Interviewer: The starting design is a 74-residue minibinder for the regulatory protein RecX from Micrococcales, possibly just one domain of it.

The target sequence is: MAGAELTEHAREAILRTLTAAPKSRRQLMDAMTRKGYPSEVLEPILDRFEEVGLVDDAEYAGMIVRTRHGERGLSRRAIAQELRRKGIDDETATGALDQVDDDDEHDAARELVQRRLARTTGLDREVRTRRVVGMLARKGYSPGLALTLVREELAREGEEADDEPYGGFDDL

The binder starts as: MSKTEKEILEKTQKIKDSPGDIEVLLKRYIKLKESGNHGHDNEEKKKRIPILIKKLAKKIKEFSEDIEELIDKL

Backbone model:
Amino acid sequence: MAGAELTEHAREAILRTLTAAPKSRRQLMDAMTRKGYPSEVLEPILDRFEEVGLVDDAEYAGMIVRTRHGERGLSRRAIAQELRRKGIDDETATGALDQVDDDDEHDAARELVQRRLARTTGLDREVRTRRVVGMLARKGYSPGLALTLVREELAREGEEADDEPYGGFDDL
Amino acid sequence: MSKTEKEILEKTQKIKDSPGDIEVLLKRYIKLKESGNHGHDNEEKKKRIPILIKKLAKKIKEFSEDIEELIDKL
């Protein structure tokens, strides 16, 4: 395949990939390399696509942060790990994660705790705590934060149900 | 070559393939519309293609305005 024709095929393949979903530069490079396009053909195309905004790792990272935190309640730590796996460098990932501050993260974690506790009202306090802490751990929250939030929300639940809450994790 | 002349050439090169990119995207969009397929994946592509075209159009405008300003410095 002649050099100009190869470049045209690669350009069209990258455009086709971008129509299906947003991609990081590294994802595009890896995908096109797997299709057999040499890097010396791909690099100039991706450089130009970055300049014109079709490829934008900061925008991609921002989208991942919004969907993972806003829709799934993932912690910044868990999202940072996913961004790294998707080929986003540390500086870009840090910039995207700035849209979630400590209060946002604590609020998201608390909402997750509230929802999970509401589904388990018939279970032992210890079982409920263990399940919620485990769920928060899988979303990347620290055990300390998870225990604190569970303790606080169980205490609130007891106030709504009874004037004199029973013992439990409030003292831990 | 002057610094201004060099900048004009750089902006021109950044635009160069963008109309072709728009054509590829638009032809794909038209094909998706003509298929009549309303599945989730096709509807997502139909939403994304105009966004991509608009990004290209905005950059063509930006670089063209830059060139116009630089010409005043020749």

How does it sit?

Designer: The structures and binding changes here are all computed, not measured. The binder presents two helices. On the first, Val24 and Leu25 cover target Leu15, while Asp17 and Asp21 pair with target arginines. On the second, Ile49, Leu52 and Leu56 lie along a patch formed by target Leu18, Thr19, Val52 and Leu54. Both chains have an Arg48, so I will say which is meant. Each candidate is compared with the incumbent, the best design so far.

Interviewer: Binder Val24 rests against target Leu15. Does V24M leave the predicted affinity intact?

Designer: Yes, it is intact. Methionine keeps Leu15 and reaches target Glu12, but binder Leu25 loses its hold on Leu15. The changes may cancel, and the incumbent stays.

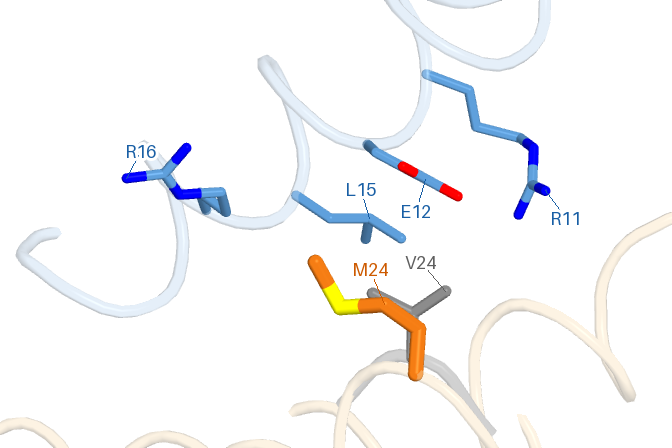
V24M near target Glu12 and Leu15, with the old side chain gray, the new one orange and target residues blue. Only one of the repeated predictions is pictured each time, with dashes for its possible hydrogen bonds; some don't hold up in repeat predictions, and the text doesn't count them.

Interviewer: Binder Arg48, on the second helix, hydrogen-bonds to the backbone of target Leu18 and lies against Ala21 and Pro22. Does R48Y hurt predicted binding?

Designer: Yes, it hurts. Tyrosine touches only Pro22. The missing backbone bond is a likely cost, and arginine stays.

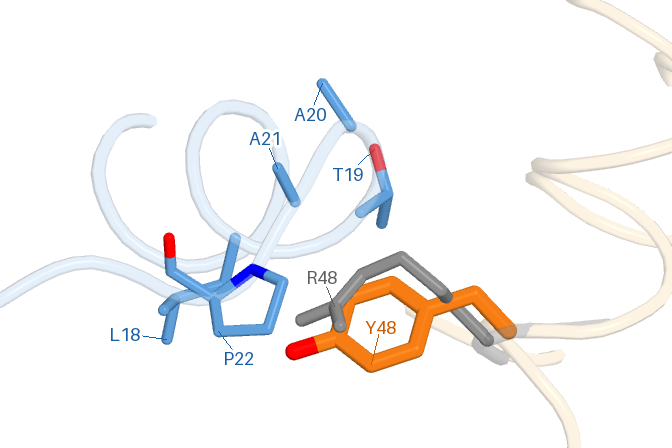
R48Y beside target Leu18, Ala21 and Pro22.

Interviewer: Binder Arg28, on the first helix, touches target Arg16 and Thr19, hydrogen-bonding to the latter. Say we engineered in R28M. Gain, loss, or no real change?

Designer: A predicted gain, and this candidate becomes the incumbent. Methionine still leans on Arg16 but lets go of Thr19, which binder Lys45 now touches. Arg28 puts one positive charge beside another, so relieving that repulsion probably outweighs the lost hydrogen bond.

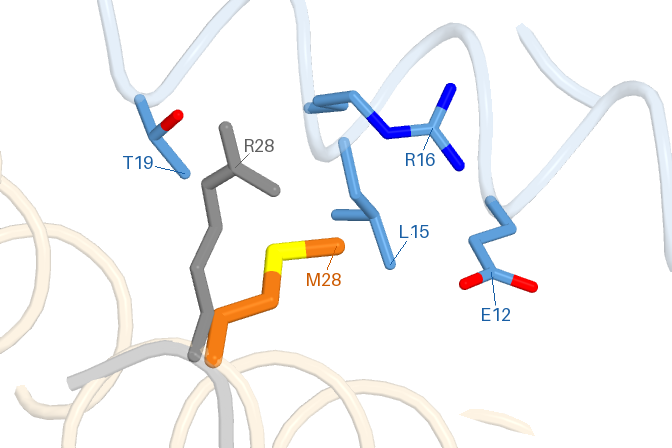
R28M beside target Arg16 and Thr19.

Interviewer: With Met28 in place, binder Arg48 has its earlier contacts and also touches target Thr19. Say whether R48Y hurts or helps here.

Designer: It hurts predicted binding badly. Tyrosine keeps Thr19, Ala21 and Pro22 but makes no bond to the Leu18 backbone. Covering the same surface seems insufficient, though the contacts don't explain why the loss is larger here.

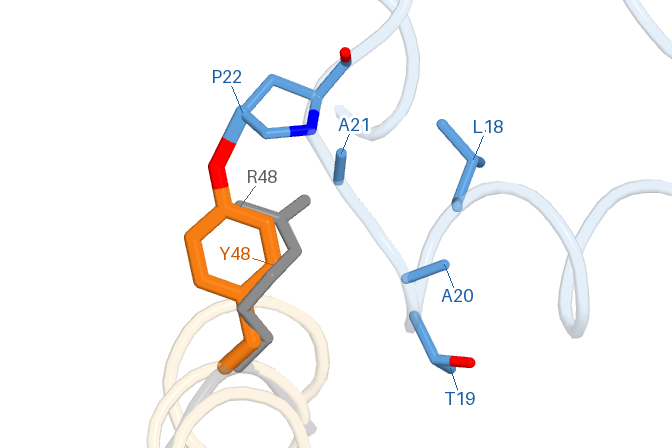
R48Y on the Met28 design, with target Leu18 through Pro22.

Interviewer: Take that same arginine, bonded to the target's Leu18 backbone. Does R48N lose or gain affinity relative to the incumbent?

Designer: Neither, in the predictions, so it is not adopted. Asparagine gives up Leu18, Ala21 and Pro22, but touches target Thr19 and hydrogen-bonds to its backbone. One backbone bond apparently can stand in for another.

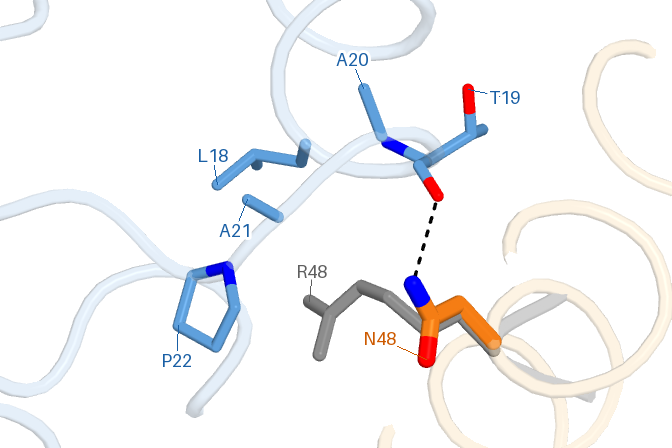
R48N near target Leu18 and Thr19.

Interviewer: Binder Asp66, farther along the second helix, has no lasting contact with the target. Does D66E leave affinity intact?

Designer: Yes, the modelled affinity holds. Glutamate keeps the charge and also stays clear of the target. Binder Lys45 slips off target Thr19 at no evident cost. The incumbent stands.

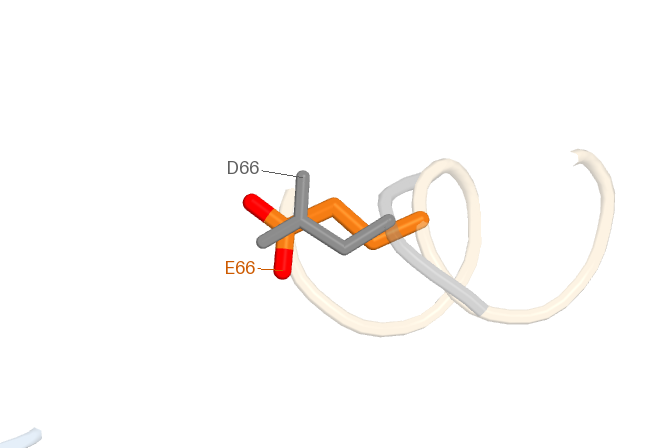
D66E, with no target residue close enough to be drawn.

Interviewer: Binder Leu52 nestles among target Leu18, Thr19 and Leu54. Does L52S hurt binding?

Designer: Yes, it is predicted to. Serine only grazes Leu54. Binder Met28 picks up target Leu15, but Lys45 loses Thr19 and binder Arg48 loses its backbone bond. A small polar side chain probably leaves this largely hydrophobic patch poorly covered.

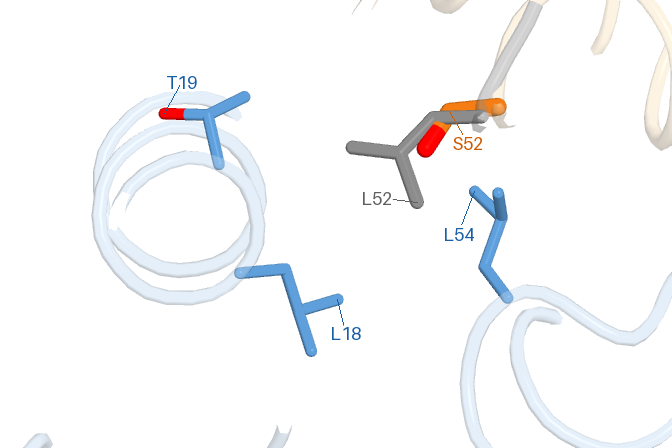
L52S facing target Leu18, Thr19 and Leu54.

Interviewer: Say we put L52F into that same patch instead. Gain, loss, or no real change?

Designer: No real change is expected, so leucine stays. Phenylalanine retains leucine's partners, suggesting that hydrophobic bulk is what counts. Elsewhere, binder Lys14 gains a salt bridge to target Glu51, Ser18 hydrogen-bonds to target Arg48, and Met28 reaches Thr19. Those may offset the loss of binder Asp17's bridge to target Arg48, Lys45's contact with Thr19 and binder Arg48's backbone bond.

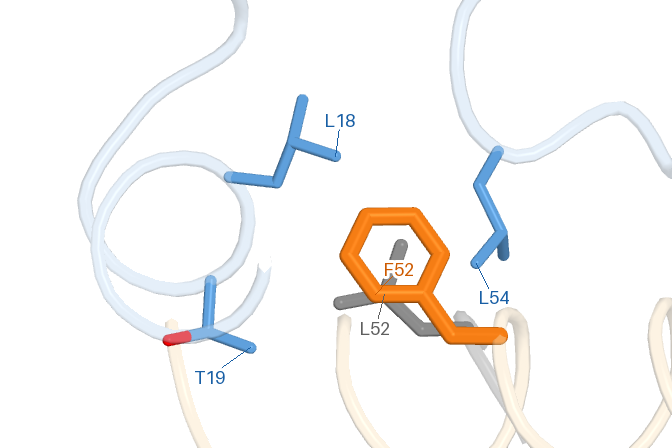
L52F facing target Leu18, Thr19 and Leu54.

Interviewer: Binder Lys59, on the second helix, lies against target Val52. Say whether K59R hurts or helps.

Designer: Neither, by prediction. Arginine keeps Val52 and adds a hydrogen bond to the backbone of target Glu51. That bond brings no evident benefit, and the incumbent remains.

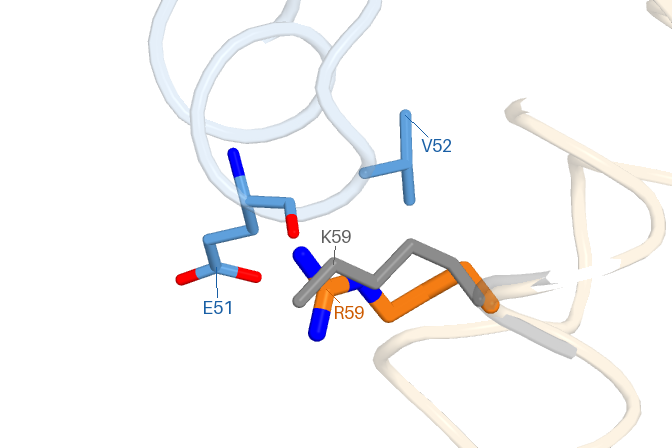
K59R beside target Glu51 and Val52.

Interviewer: Back to binder Arg48, which spans target Leu18, Thr19, Ala21 and Pro22. Does R48E lose or gain affinity?

Designer: It loses predicted affinity. Glutamate touches only Thr19. Its carboxylate cannot donate a hydrogen bond to a backbone carbonyl, as arginine and asparagine can, which may explain the drop.

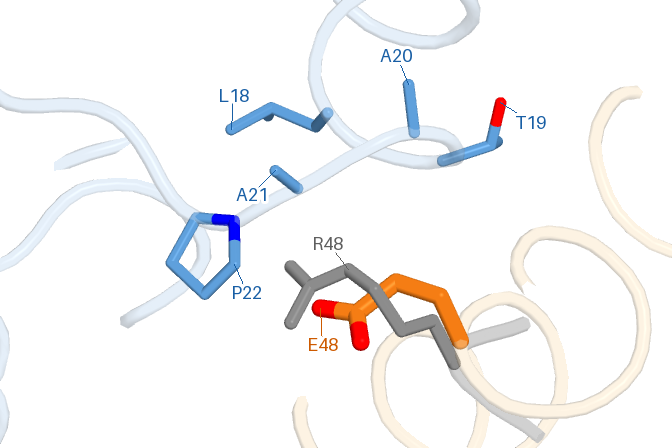
R48E with target Leu18 through Pro22.

Interviewer: Binder Lys45, early in the second helix, touches target Thr19 and Ala20. Does K45S leave affinity intact?

Designer: Yes, computed affinity is about the same. Serine swaps those contacts for a hydrogen bond to the Thr19 backbone, apparently an even trade. Lysine is retained.

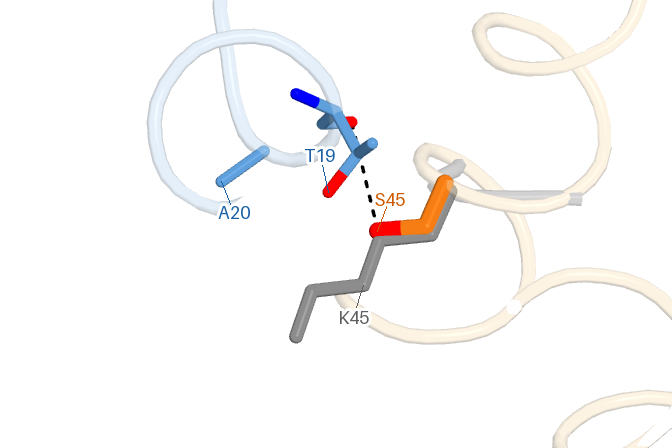
K45S beside target Thr19 and Ala20.

Interviewer: Does R48A, trimming the binder arginine that reaches the target's Leu18 backbone, hurt binding?

Designer: Yes, predicted binding weakens. Alanine keeps only Thr19. Since the short asparagine is tolerated, the trouble is probably less the lost length than the lack of a hydrogen-bonding group.

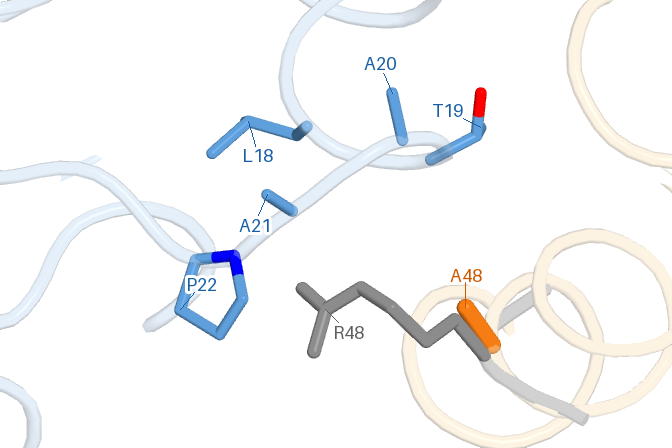
R48A with target Leu18 through Pro22.

Interviewer: Binder Lys14, on the first helix, rests on target Glu51. Say we introduced K14Y. Gain, loss, or no real change?

Designer: No real change in the model, so the incumbent holds. Tyrosine also rests on Glu51. The starting design's salt bridge there is already absent in the incumbent, so the positive charge may contribute little.

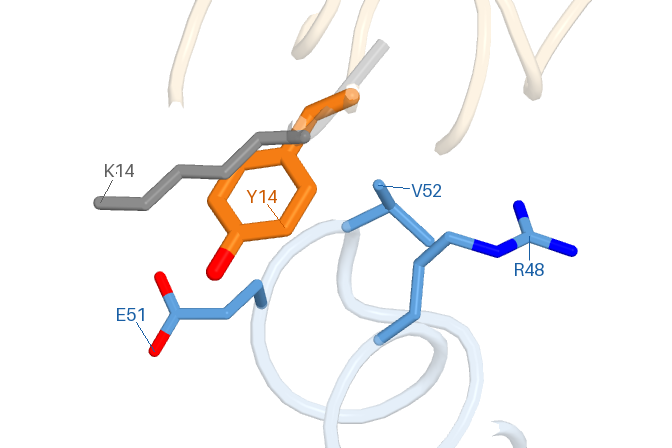
K14Y near target Arg48, Glu51 and Val52.

Interviewer: Binder Leu25 sits against target Leu15. Say whether L25I hurts or helps.

Designer: It hurts the predicted binding. Isoleucine still touches Leu15. Binder Lys45 loses target Thr19, but that also happens harmlessly with D66E, so the contacts don't explain it. Perhaps branching next to the backbone makes a poorer fit.

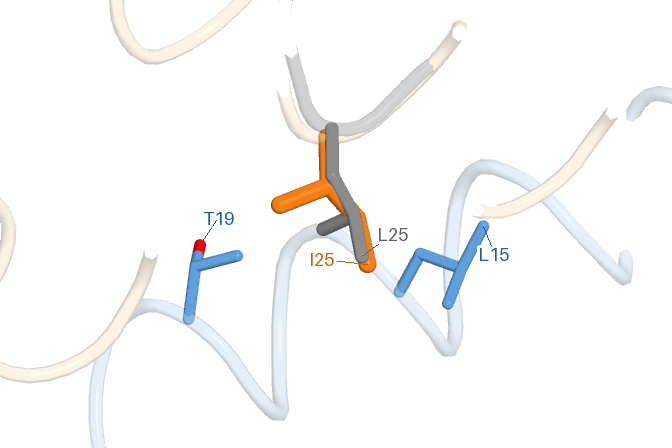
L25I near target Leu15 and Thr19.

Interviewer: And L25S, at the same contact with target Leu15? Does it lose or gain affinity?

Designer: It loses a great deal of predicted affinity. Serine scarcely reaches Leu15, and a hydrogen bond gained between binder Lys55 and the backbone of target Gly53 does not compensate. This position seems to need both hydrophobic bulk and a suitable shape, so leucine stays.

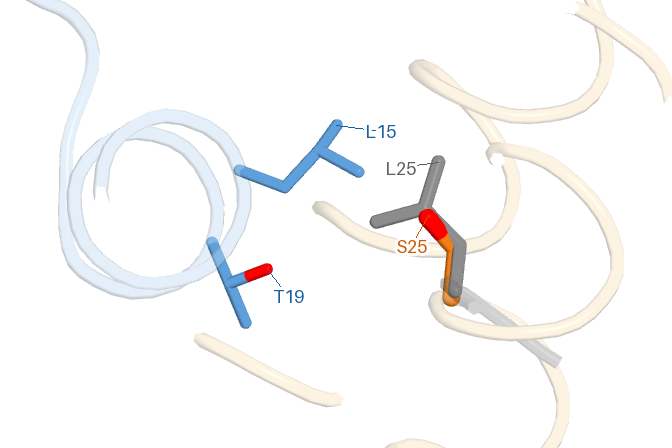
L25S near target Leu15 and Thr19.

Interviewer: Binder Asp21 forms salt bridges with target Arg11 and Arg48, and touches Leu15 and Phe49. Does D21H leave affinity intact?

Designer: No, predicted affinity drops. Histidine touches Arg11, Leu15 and Phe49, but the bridges are gone. Binder Asp17 also loses contact with target Arg48, although the backbone of binder Gln13 gains a hydrogen bond to it. A mostly neutral ring probably cannot replace an acid between arginines.

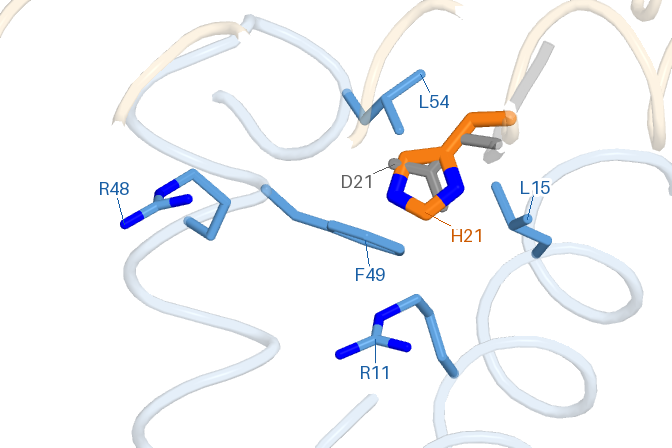
D21H among target Arg11, Leu15, Arg48 and Phe49.

Interviewer: Binder Arg48 still has its backbone bond to target Leu18 and its neighbors Thr19, Ala21 and Pro22. Does R48F hurt binding?

Designer: Yes, the modelled binding suffers. Phenylalanine keeps those neighbors but cannot make the bond. As with tyrosine, an aromatic surface seems a poor substitute for a polar link to the target's backbone.

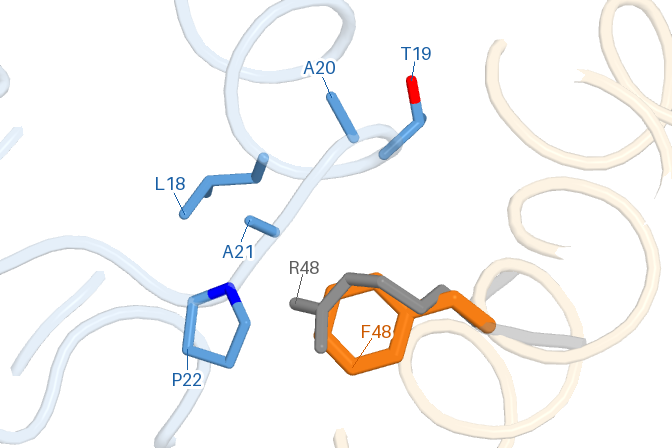
R48F with target Leu18 through Pro22.

Interviewer: Binder Lys59 still lies against target Val52. Say we engineered in K59A. Gain, loss, or no real change?

Designer: A predicted gain, and the replacement is kept. Alanine still touches Val52, so the contacts don't explain the improvement. A small, helix-favoring residue may suit this nonpolar neighbor better than a long, charged lysine or arginine.

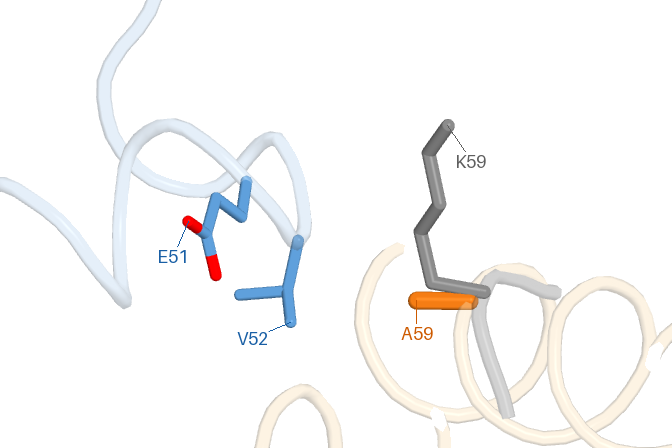
K59A beside target Glu51 and Val52.

Interviewer: Which design is best overall?

Designer: The one carrying R28M and K59A. It is predicted to bind better than the start, and its interface is modelled with confidence.

Its sequence is: MSKTEKEILEKTQKIKDSPGDIEVLLKMYIKLKESGNHGHDNEEKKKRIPILIKKLAKAIKEFSEDIEELIDKL

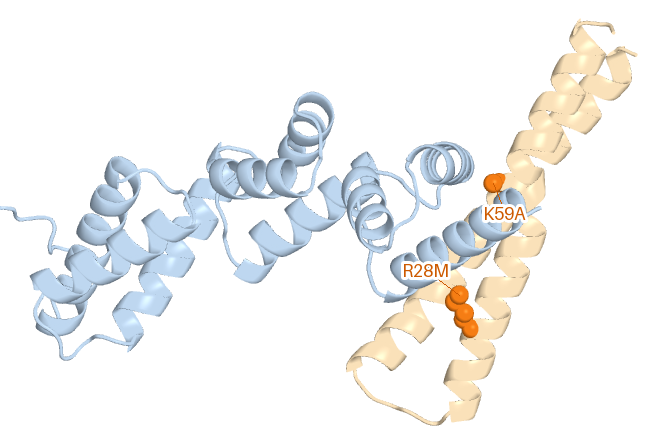
The final complex, with the target pale blue, the binder pale orange and the side chains that differ from the start as orange spheres.

Interviewer: What does this target want from a binder?

Designer: The predictions favor hydrophobic cover: leucine at binder position 25 against target Leu15, and leucine or phenylalanine at 52 against target Leu18, Thr19 and Leu54. They favor aspartate at 21, facing the target's arginines, and arginine or asparagine at 48, hydrogen-bonding to the target backbone at Leu18 or Thr19. Uncharged residues do better at 28, with methionine beside target Arg16, and at 59, with alanine beside target Val52. Binder positions 14, 24, 45 and 66 tolerate the replacements tried.

The predictions argue against serine at 25 or 52, isoleucine at 25, histidine at 21, a positive charge next to target Arg16, and aromatic rings, glutamate or alanine at binder position 48.